Reading mutations in a minibinder against YtxJ

The target is YtxJ, a redox-active protein of the bacillithiol system from a bacterium of the FCB group. The sequence used may be a single domain of it.

Target sequence: MISDPSQIVPIIEASQENPQLIYKHSHRCSVCFVARGELEQSAADIKKYADMHFVNVVRSRDASNKIASELDVRHESPQAILIDQGEVVWHGSHGSIDADAILEYFK

Starting design, a 77-residue minibinder: QSIREIVVNVGVRVLREILPDFSESQWRDMAILFYRIFRRQGIDFEKYASREAIYRLLLRLMRRALAGYLEFKARND

Backbone model:
């Protein structure tokens, strides 16, 4: 769980050793609820290749803003961002969040 | 019209009934996500003979999948 903006740079640095997937979620959003299900359905497979991080963008706004500024990816919710070797290699928002697309990166 | 387009369009119809206070784009995003989720669960939409059969299936599945969200919204409205 990401709750503090000081966690963001360490996660980006950790992507040098293992890819990092950040999922931005709002508990007030029906699309976010369904998008979480998309990722959770494939979580076991994704975790073979990446660390998975969850951030509630309503409760942890500063951390969410830090993610957007450090990665230069416009904030959206729901949004998933895959980081490998310090670079964003995939991101998707709303209906574009696709666990198979994330897994395809690792083939 | 592909089976994906049929299921997504029927899904939007279902979601409009379940979640009437949302937008067309929100219903469509959810329908697309649900389509992927249900396919991974092994649901074979091609075996359903009509849009009405798909509608009844999606109504059952989407209500069940959204039950937790709907209960949360009821408590916090």
């Amino acid at each position: 769980m990401i709750s503090d903006p000081s966690q963001i740079v360490p996660i980006i640095e950790a992507s040098q050793e293992n890819p990092q997937l950040i999922y931005k979620h709002s508990h007030r959003c029906s699309v976010c609820f369904v998008a979480r299900g998309e990722l959770e359905q494939s979580a076991a497979d994704i975790k073979k290749y990446a660390d998975m991080h969850f951030v509630n963008v309503v409760r942890s706004r500063d951390a969410s803003n830090k993610i957007a500024s450090e990665l230069d990816v416009r904030h959206e919710s729901p949004q998933a961002i895959l980081i490998d070797q310090g670079e964003v290699v995939w991101h998707g928002s709303h209906g574009s969040i696709d666990a198979d697309a994330i897994l395809e990166y690792f083939k | 019209q592909s089976i994906r387009e049929i299921v997504v369009n029927v899904g939007v119809r279902v979601l409009r009934e379940i979640l009437p206070d949302f937008s067309e784009s929100q219903w469509r995003d959810m329908a697309i996500l649900f389509y992927r989720i249900f396919r991974r669960q092994g649901i074979d939409f091609e075996k359903y003979a009509s849009r009405e059969a798909i509608y009844r299936l999606l109504l059952r599945l989407m209500r069940r999948a959204l039950a937790g969200y709907l209960e949360f919204k009821a408590r916090n409205d």

The site centers on the target helix running from S30 to S42. Beside it lie a loop with H27, R28 and C29, another with H94, G95, I97 and D98, and a helical stretch with A99 and D100. The binder faces it with helices 2 and 3 and the loop before helix 2. All structures and outcomes here come from computation, and none from experiment. Each variant is made from the best design so far and compared with it.

What does I37Y/Y69T, in binder helices 2 and 3, do to the starting design? By the model, it makes binding far less likely. I37 lies against target G37 and E38, while Y69 covers target C29, S30 and F33. The variant cannot be placed reliably on the target. Tyrosine may be too bulky at 37, or threonine too short at 69, but their effects cannot be separated.

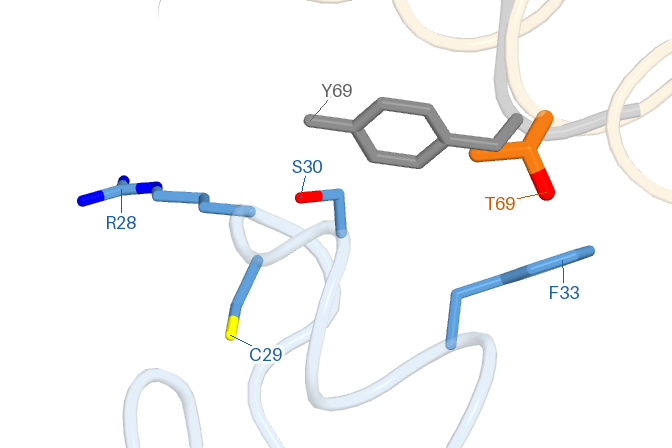
Y69T near target R28, C29, S30 and F33, overlaid on the earlier design's pose, with the old side chain gray, the new one orange and target residues blue. Dashes in these pictures mark polar contacts in a single prediction; the text goes by what most predictions agree on, which may be fewer bonds.

How does L33M, in helix 2, fare? This variant is less likely to bind, by the model. L33 nestles among target V34, A35, E38 and G95, and with methionine the pose becomes uncertain. Both side chains are hydrophobic, so the patch probably favors leucine's compact, branched shape over a longer, more flexible chain.

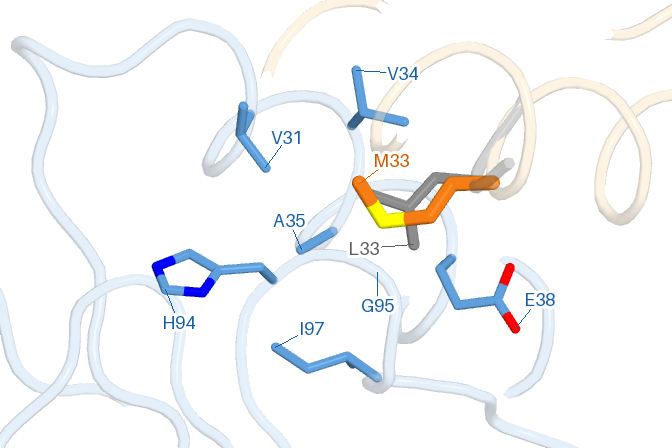
L33M with target V31, V34, A35, E38, H94, G95 and I97.

What about L66I, in helix 3? The predicted chance of binding is about the same, and the mutation is not kept. L66 only grazes target F33 and V34. Isoleucine makes no lasting contact, and binder Y69 loses touch with target C29. These small contacts seem to count for little.

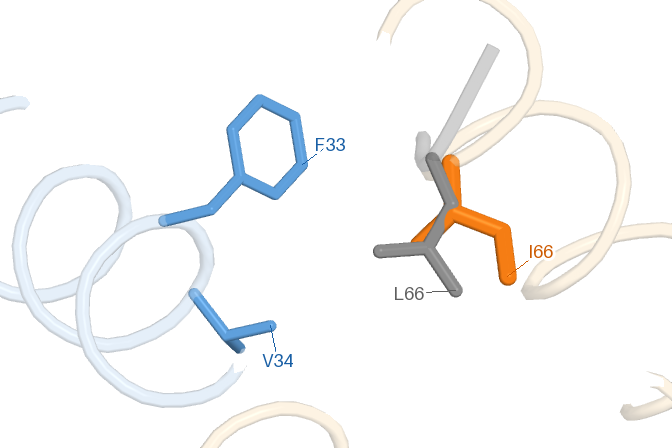
L66I beside target F33 and V34.

What follows from I32Q, in helix 2? The model finds the variant far less likely to bind. I32 merely brushes target G95, yet with glutamine no dependable pose emerges. So faint a contact does not explain the result. Isoleucine may instead support the binder's own fold in a way a polar side chain cannot.

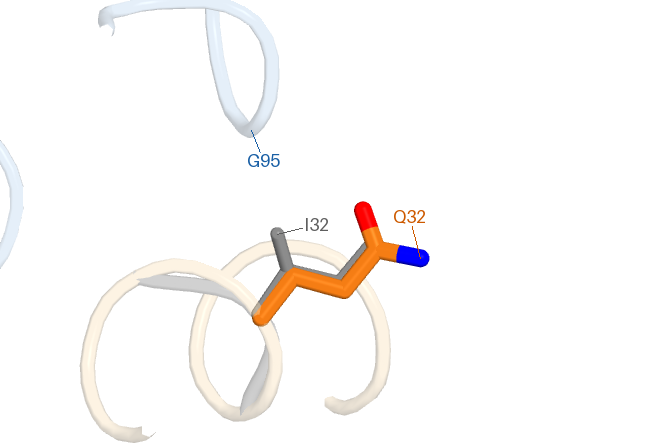
I32Q near target G95, overlaid on the earlier design's pose.

How does M62I, in helix 3, compare? It is more likely to bind, by the model, and becomes the best design so far. Neither residue at 62 stays in contact with the target, and binder Y69 loses its contact with target C29, so the interface offers no explanation. The stiffer, branched side chain may settle the binder's helices.

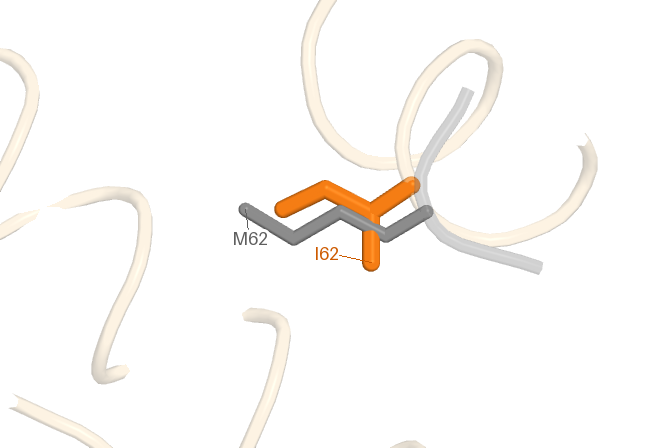
M62I, with no target residue close enough to draw.

With M62I carried forward, what does L33M/R36M do in helix 2? Binding becomes far less likely in the model, and no clear pose remains. R36 forms a salt bridge with target D98, hydrogen-bonds to the backbone of target G95 and I97, and rests against target E38. Methionine can supply neither the charge nor those hydrogen bonds. L33M was already unfavorable alone, though, so the loss cannot all be assigned to R36M.

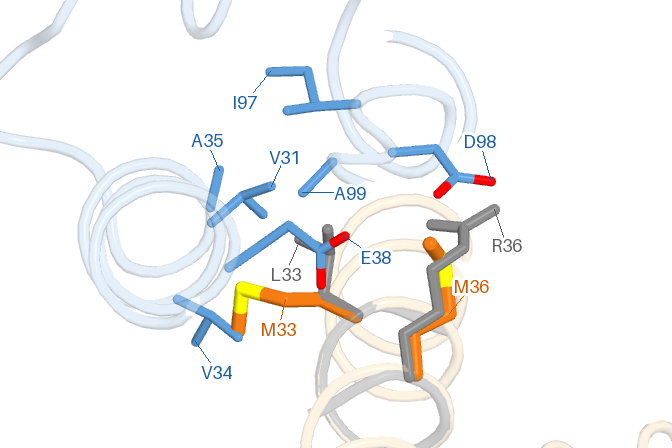
L33M/R36M with target V31, V34, A35, E38, I97, D98 and A99, overlaid on the earlier design's pose.

And R36I/L66M, spanning helices 2 and 3? By the model, this pair is far less likely to bind, and its placement is uncertain. L66 touches target F33 in the best design so far, while R36 holds the target loop around D98. Isoleucine is short and uncharged, which makes the loss of arginine's polar bonds the likelier cause, although this variant does not isolate it.

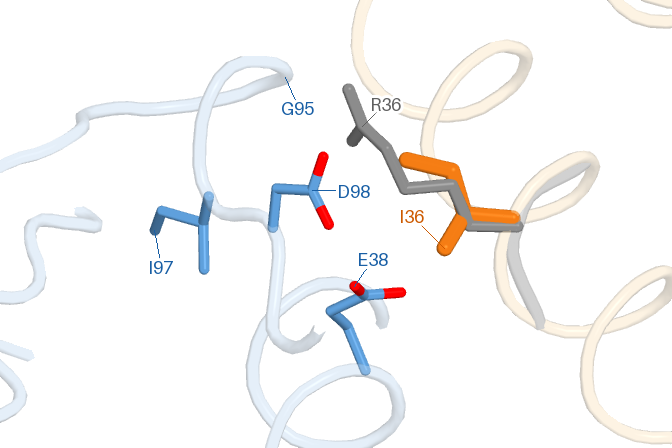
R36I near target E38, G95, I97 and D98, overlaid on the earlier design's pose.

What is the effect of L61R, in helix 3? The variant is predicted to be less likely to bind. Neither leucine nor arginine here keeps contact with the target, so any cause is probably indirect. A long, charged side chain may disturb hydrophobic packing within the binder.

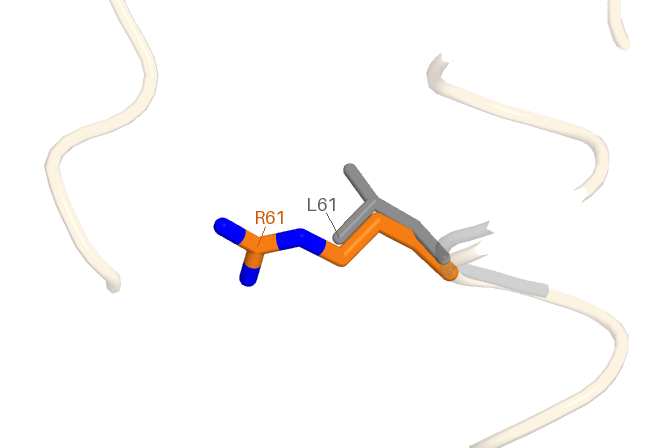
L61R, with no target residue near enough to show.

How does L66W, in helix 3, turn out? The model rates it about as likely to bind as before, and leucine stays. Tryptophan touches target S30 where leucine touched target F33, and binder M30 gives up its own contact with S30. The large ring seems to trade contacts without adding net benefit. With L66I, this suggests a forgiving position at the edge of the interface.

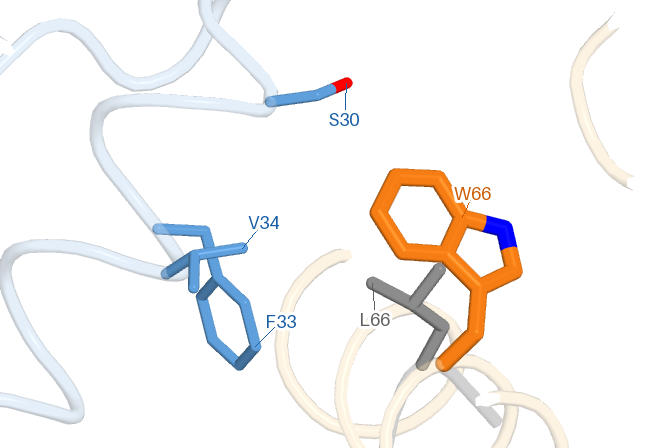
L66W with target S30, F33 and V34.

What comes of D21H/D29S, in the loop before helix 2 and in the helix itself? The pair is more likely to bind, by the model, and gives the new best design so far. Position 21 has no persistent target contact before or after. Like D29, S29 touches target V31 and H94 and hydrogen-bonds to the backbone of target G95, though it no longer packs against G95. Shedding negative charge may help near a site containing E38, D98 and D100, but neither mutation can be credited alone.

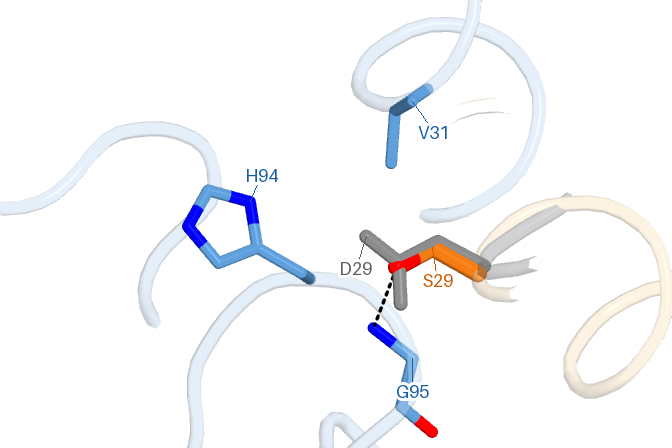
D29S beside target V31, H94 and G95.

On the design now carrying D21H/D29S/M62I, what does R36K do in helix 2? It leaves the binder far less likely to bind in the model, without a trustworthy pose. Lysine keeps the positive charge, so charge alone appears insufficient. Arginine's broad, flat guanidinium group can pair with target D98 while also donating hydrogen bonds to the backbone of target G95 and I97. Lysine's single amino group probably cannot span that arrangement, which also fits both earlier variants at 36.

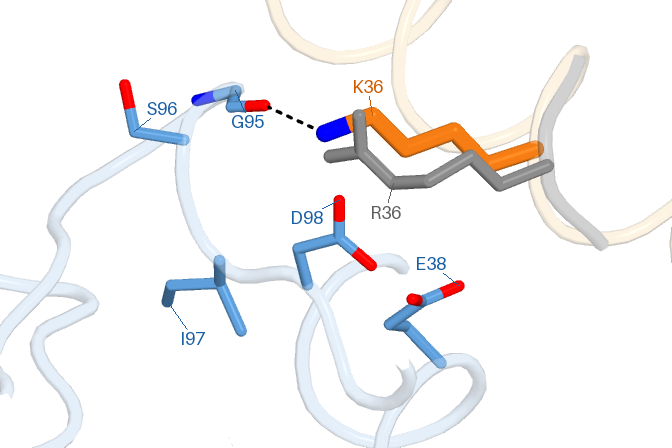
R36K with target E38, G95, S96, I97 and D98.

What happens with Q41L, in binder helix 2? The computed likelihood of binding falls sharply. The binder's Q41 makes only glancing contact with the target's Q41, and the leucine variant finds no reliable pose. That contact hardly accounts for the size of the effect. A polar side chain may be needed at this rim, or within the binder itself.

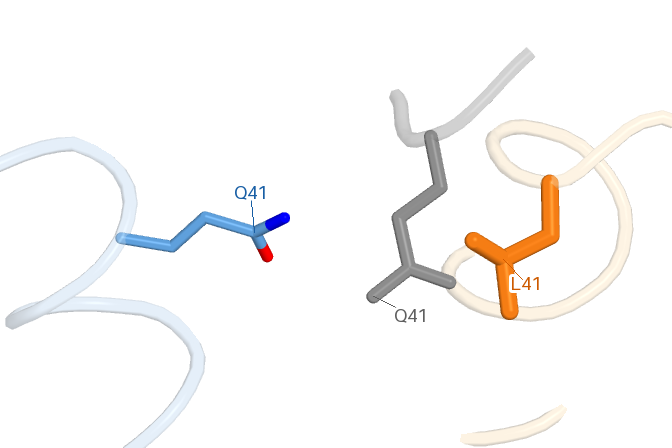
Binder Q41L next to the target's Q41.

Where does R40E, in helix 2, lead? By the model, the variant is far less likely to bind. R40 forms salt bridges with target E38, D98 and D100 and a hydrogen bond with target Q41. With glutamate, the model cannot settle on a pose. A negative charge facing this acidic cluster would be expected to turn attraction into repulsion.

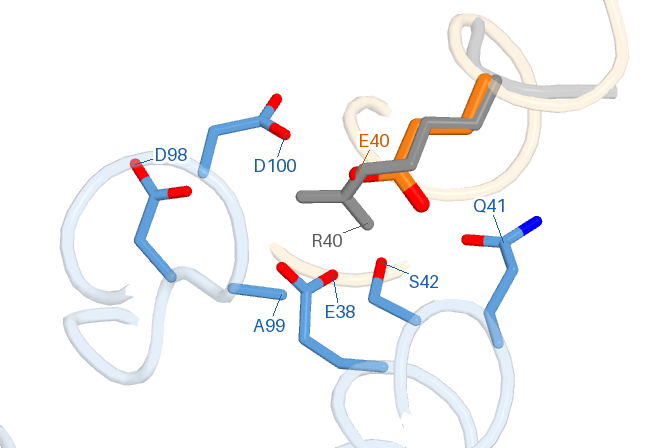
R40E near target E38, Q41, S42, D98, A99 and D100, overlaid on the earlier design's pose.

How does F22D, in the loop before helix 2, perform? It is far more likely to bind, by the model, and takes over as the best design so far. F22 simply leans on target S30, whereas D22 hydrogen-bonds to it. Elsewhere, binder Y69 gains a hydrogen bond to the backbone of S30, and binder F72 gains contact with target H27. A small hydrogen-bond acceptor probably suits the serine better than a nonpolar ring does, and may let helix 3 sit closer.

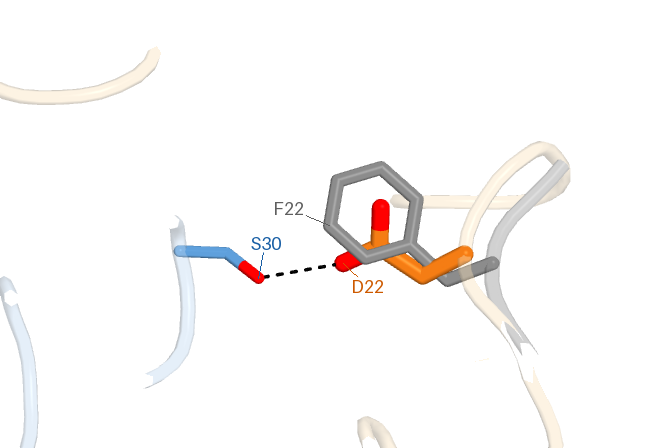
F22D beside target S30.

With F22D in place, what does I37L/Y69F do in helices 2 and 3? The model makes this pair less likely to bind. F69 still lies against target C29, S30 and F33 and also touches R28, but without the hydroxyl it loses tyrosine's hydrogen bonds to the backbone of R28 and S30. L37 keeps contact with target Q41 but loses the backbone hydrogen bond to it and the contact with target E38. Binder R36 swaps packing against E38 for a salt bridge, which evidently does not compensate. Either mutation, or both, could be responsible.

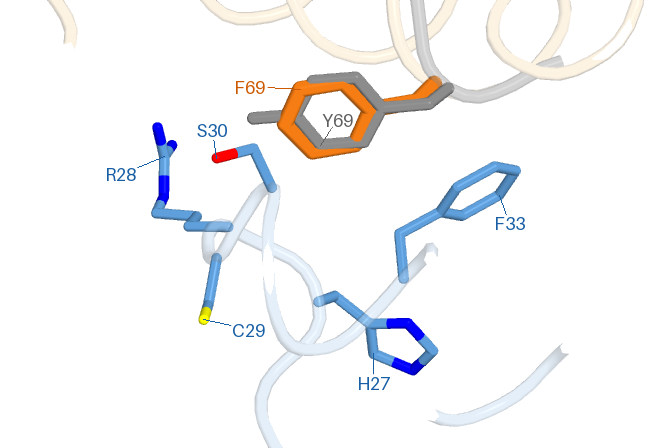
Y69F with target H27, R28, C29, S30 and F33.

What about F72Y, in helix 3? The likelihood of binding is essentially unchanged in the model, so phenylalanine remains. Both rings rest against target H27, and the added hydroxyl finds no hydrogen-bond partner on the target. The ring appears to do the work in either case.

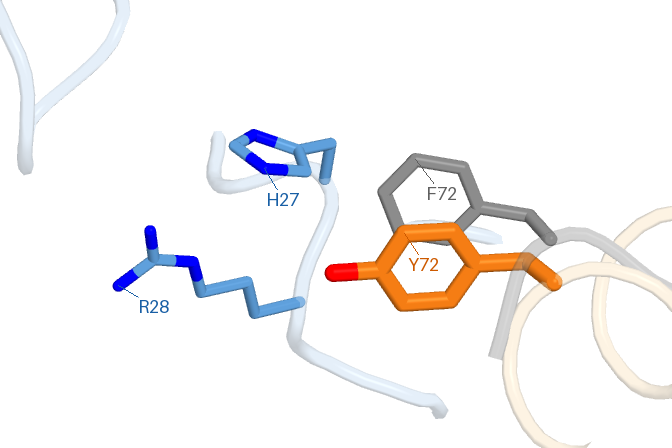
F72Y near target H27 and R28.

What does M30K, in helix 2, bring? This variant is far less likely to bind, by the model, and has no convincing pose. M30 lies across target S30, V31 and V34, a largely nonpolar patch. Lysine has similar reach, but would probably bury a charge there with no acidic partner.

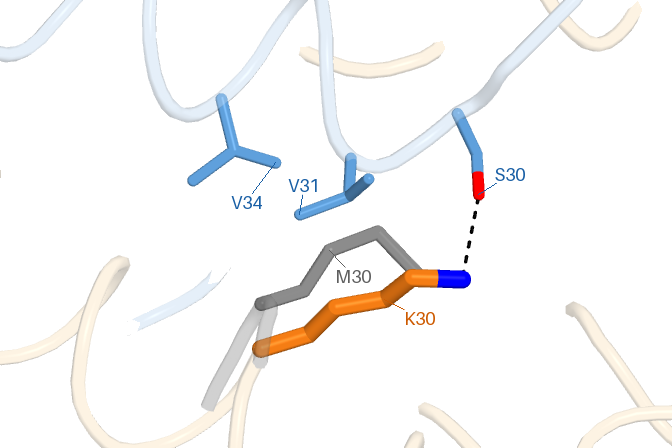
M30K with target S30, V31 and V34.

The best design overall carries D21H/F22D/D29S/M62I. By the model, it is far more likely to bind than the starting design, and its interface is predicted with confidence. In that structure, binder D77 also forms a salt bridge with target R28.

Final design: QSIREIVVNVGVRVLREILPHDSESQWRSMAILFYRIFRRQGIDFEKYASREAIYRLLLRLIRRALAGYLEFKARND

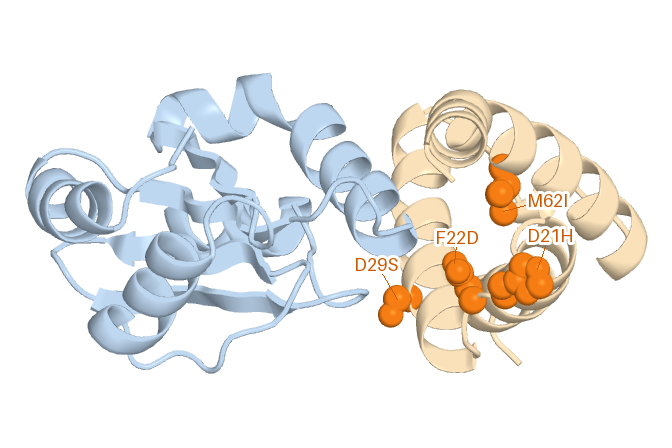
The whole final complex, with the target pale blue, the binder pale orange and the side chains that differ from the start as orange spheres.

For this target, the predictions favor a hydrophobic center with polar bonds on either side. In the center, binder M30, L33 and F34 gather around target V34, with leucine preferred to methionine at 33. On the acidic side, binder R36 reaches target D98 and the nearby loop backbone, while R40 meets target E38, D98 and D100. On the other side, aspartate at binder 22 hydrogen-bonds to target S30, and Y69 offers both a ring and a hydroxyl to the target's R28 to F33 stretch. The support for Y69, I37 and S29 comes from paired mutations and is less certain.

Binder 66 tolerates several hydrophobic shapes, and 72 accepts either phenylalanine or tyrosine. The predictions disfavor lysine in the nonpolar center at 30, negative charge at 40, and replacing arginine at 36, even with lysine. They also favor keeping binder I32, Q41 and L61 and using isoleucine at 62, all positions that appear to matter despite little or no contact with the target.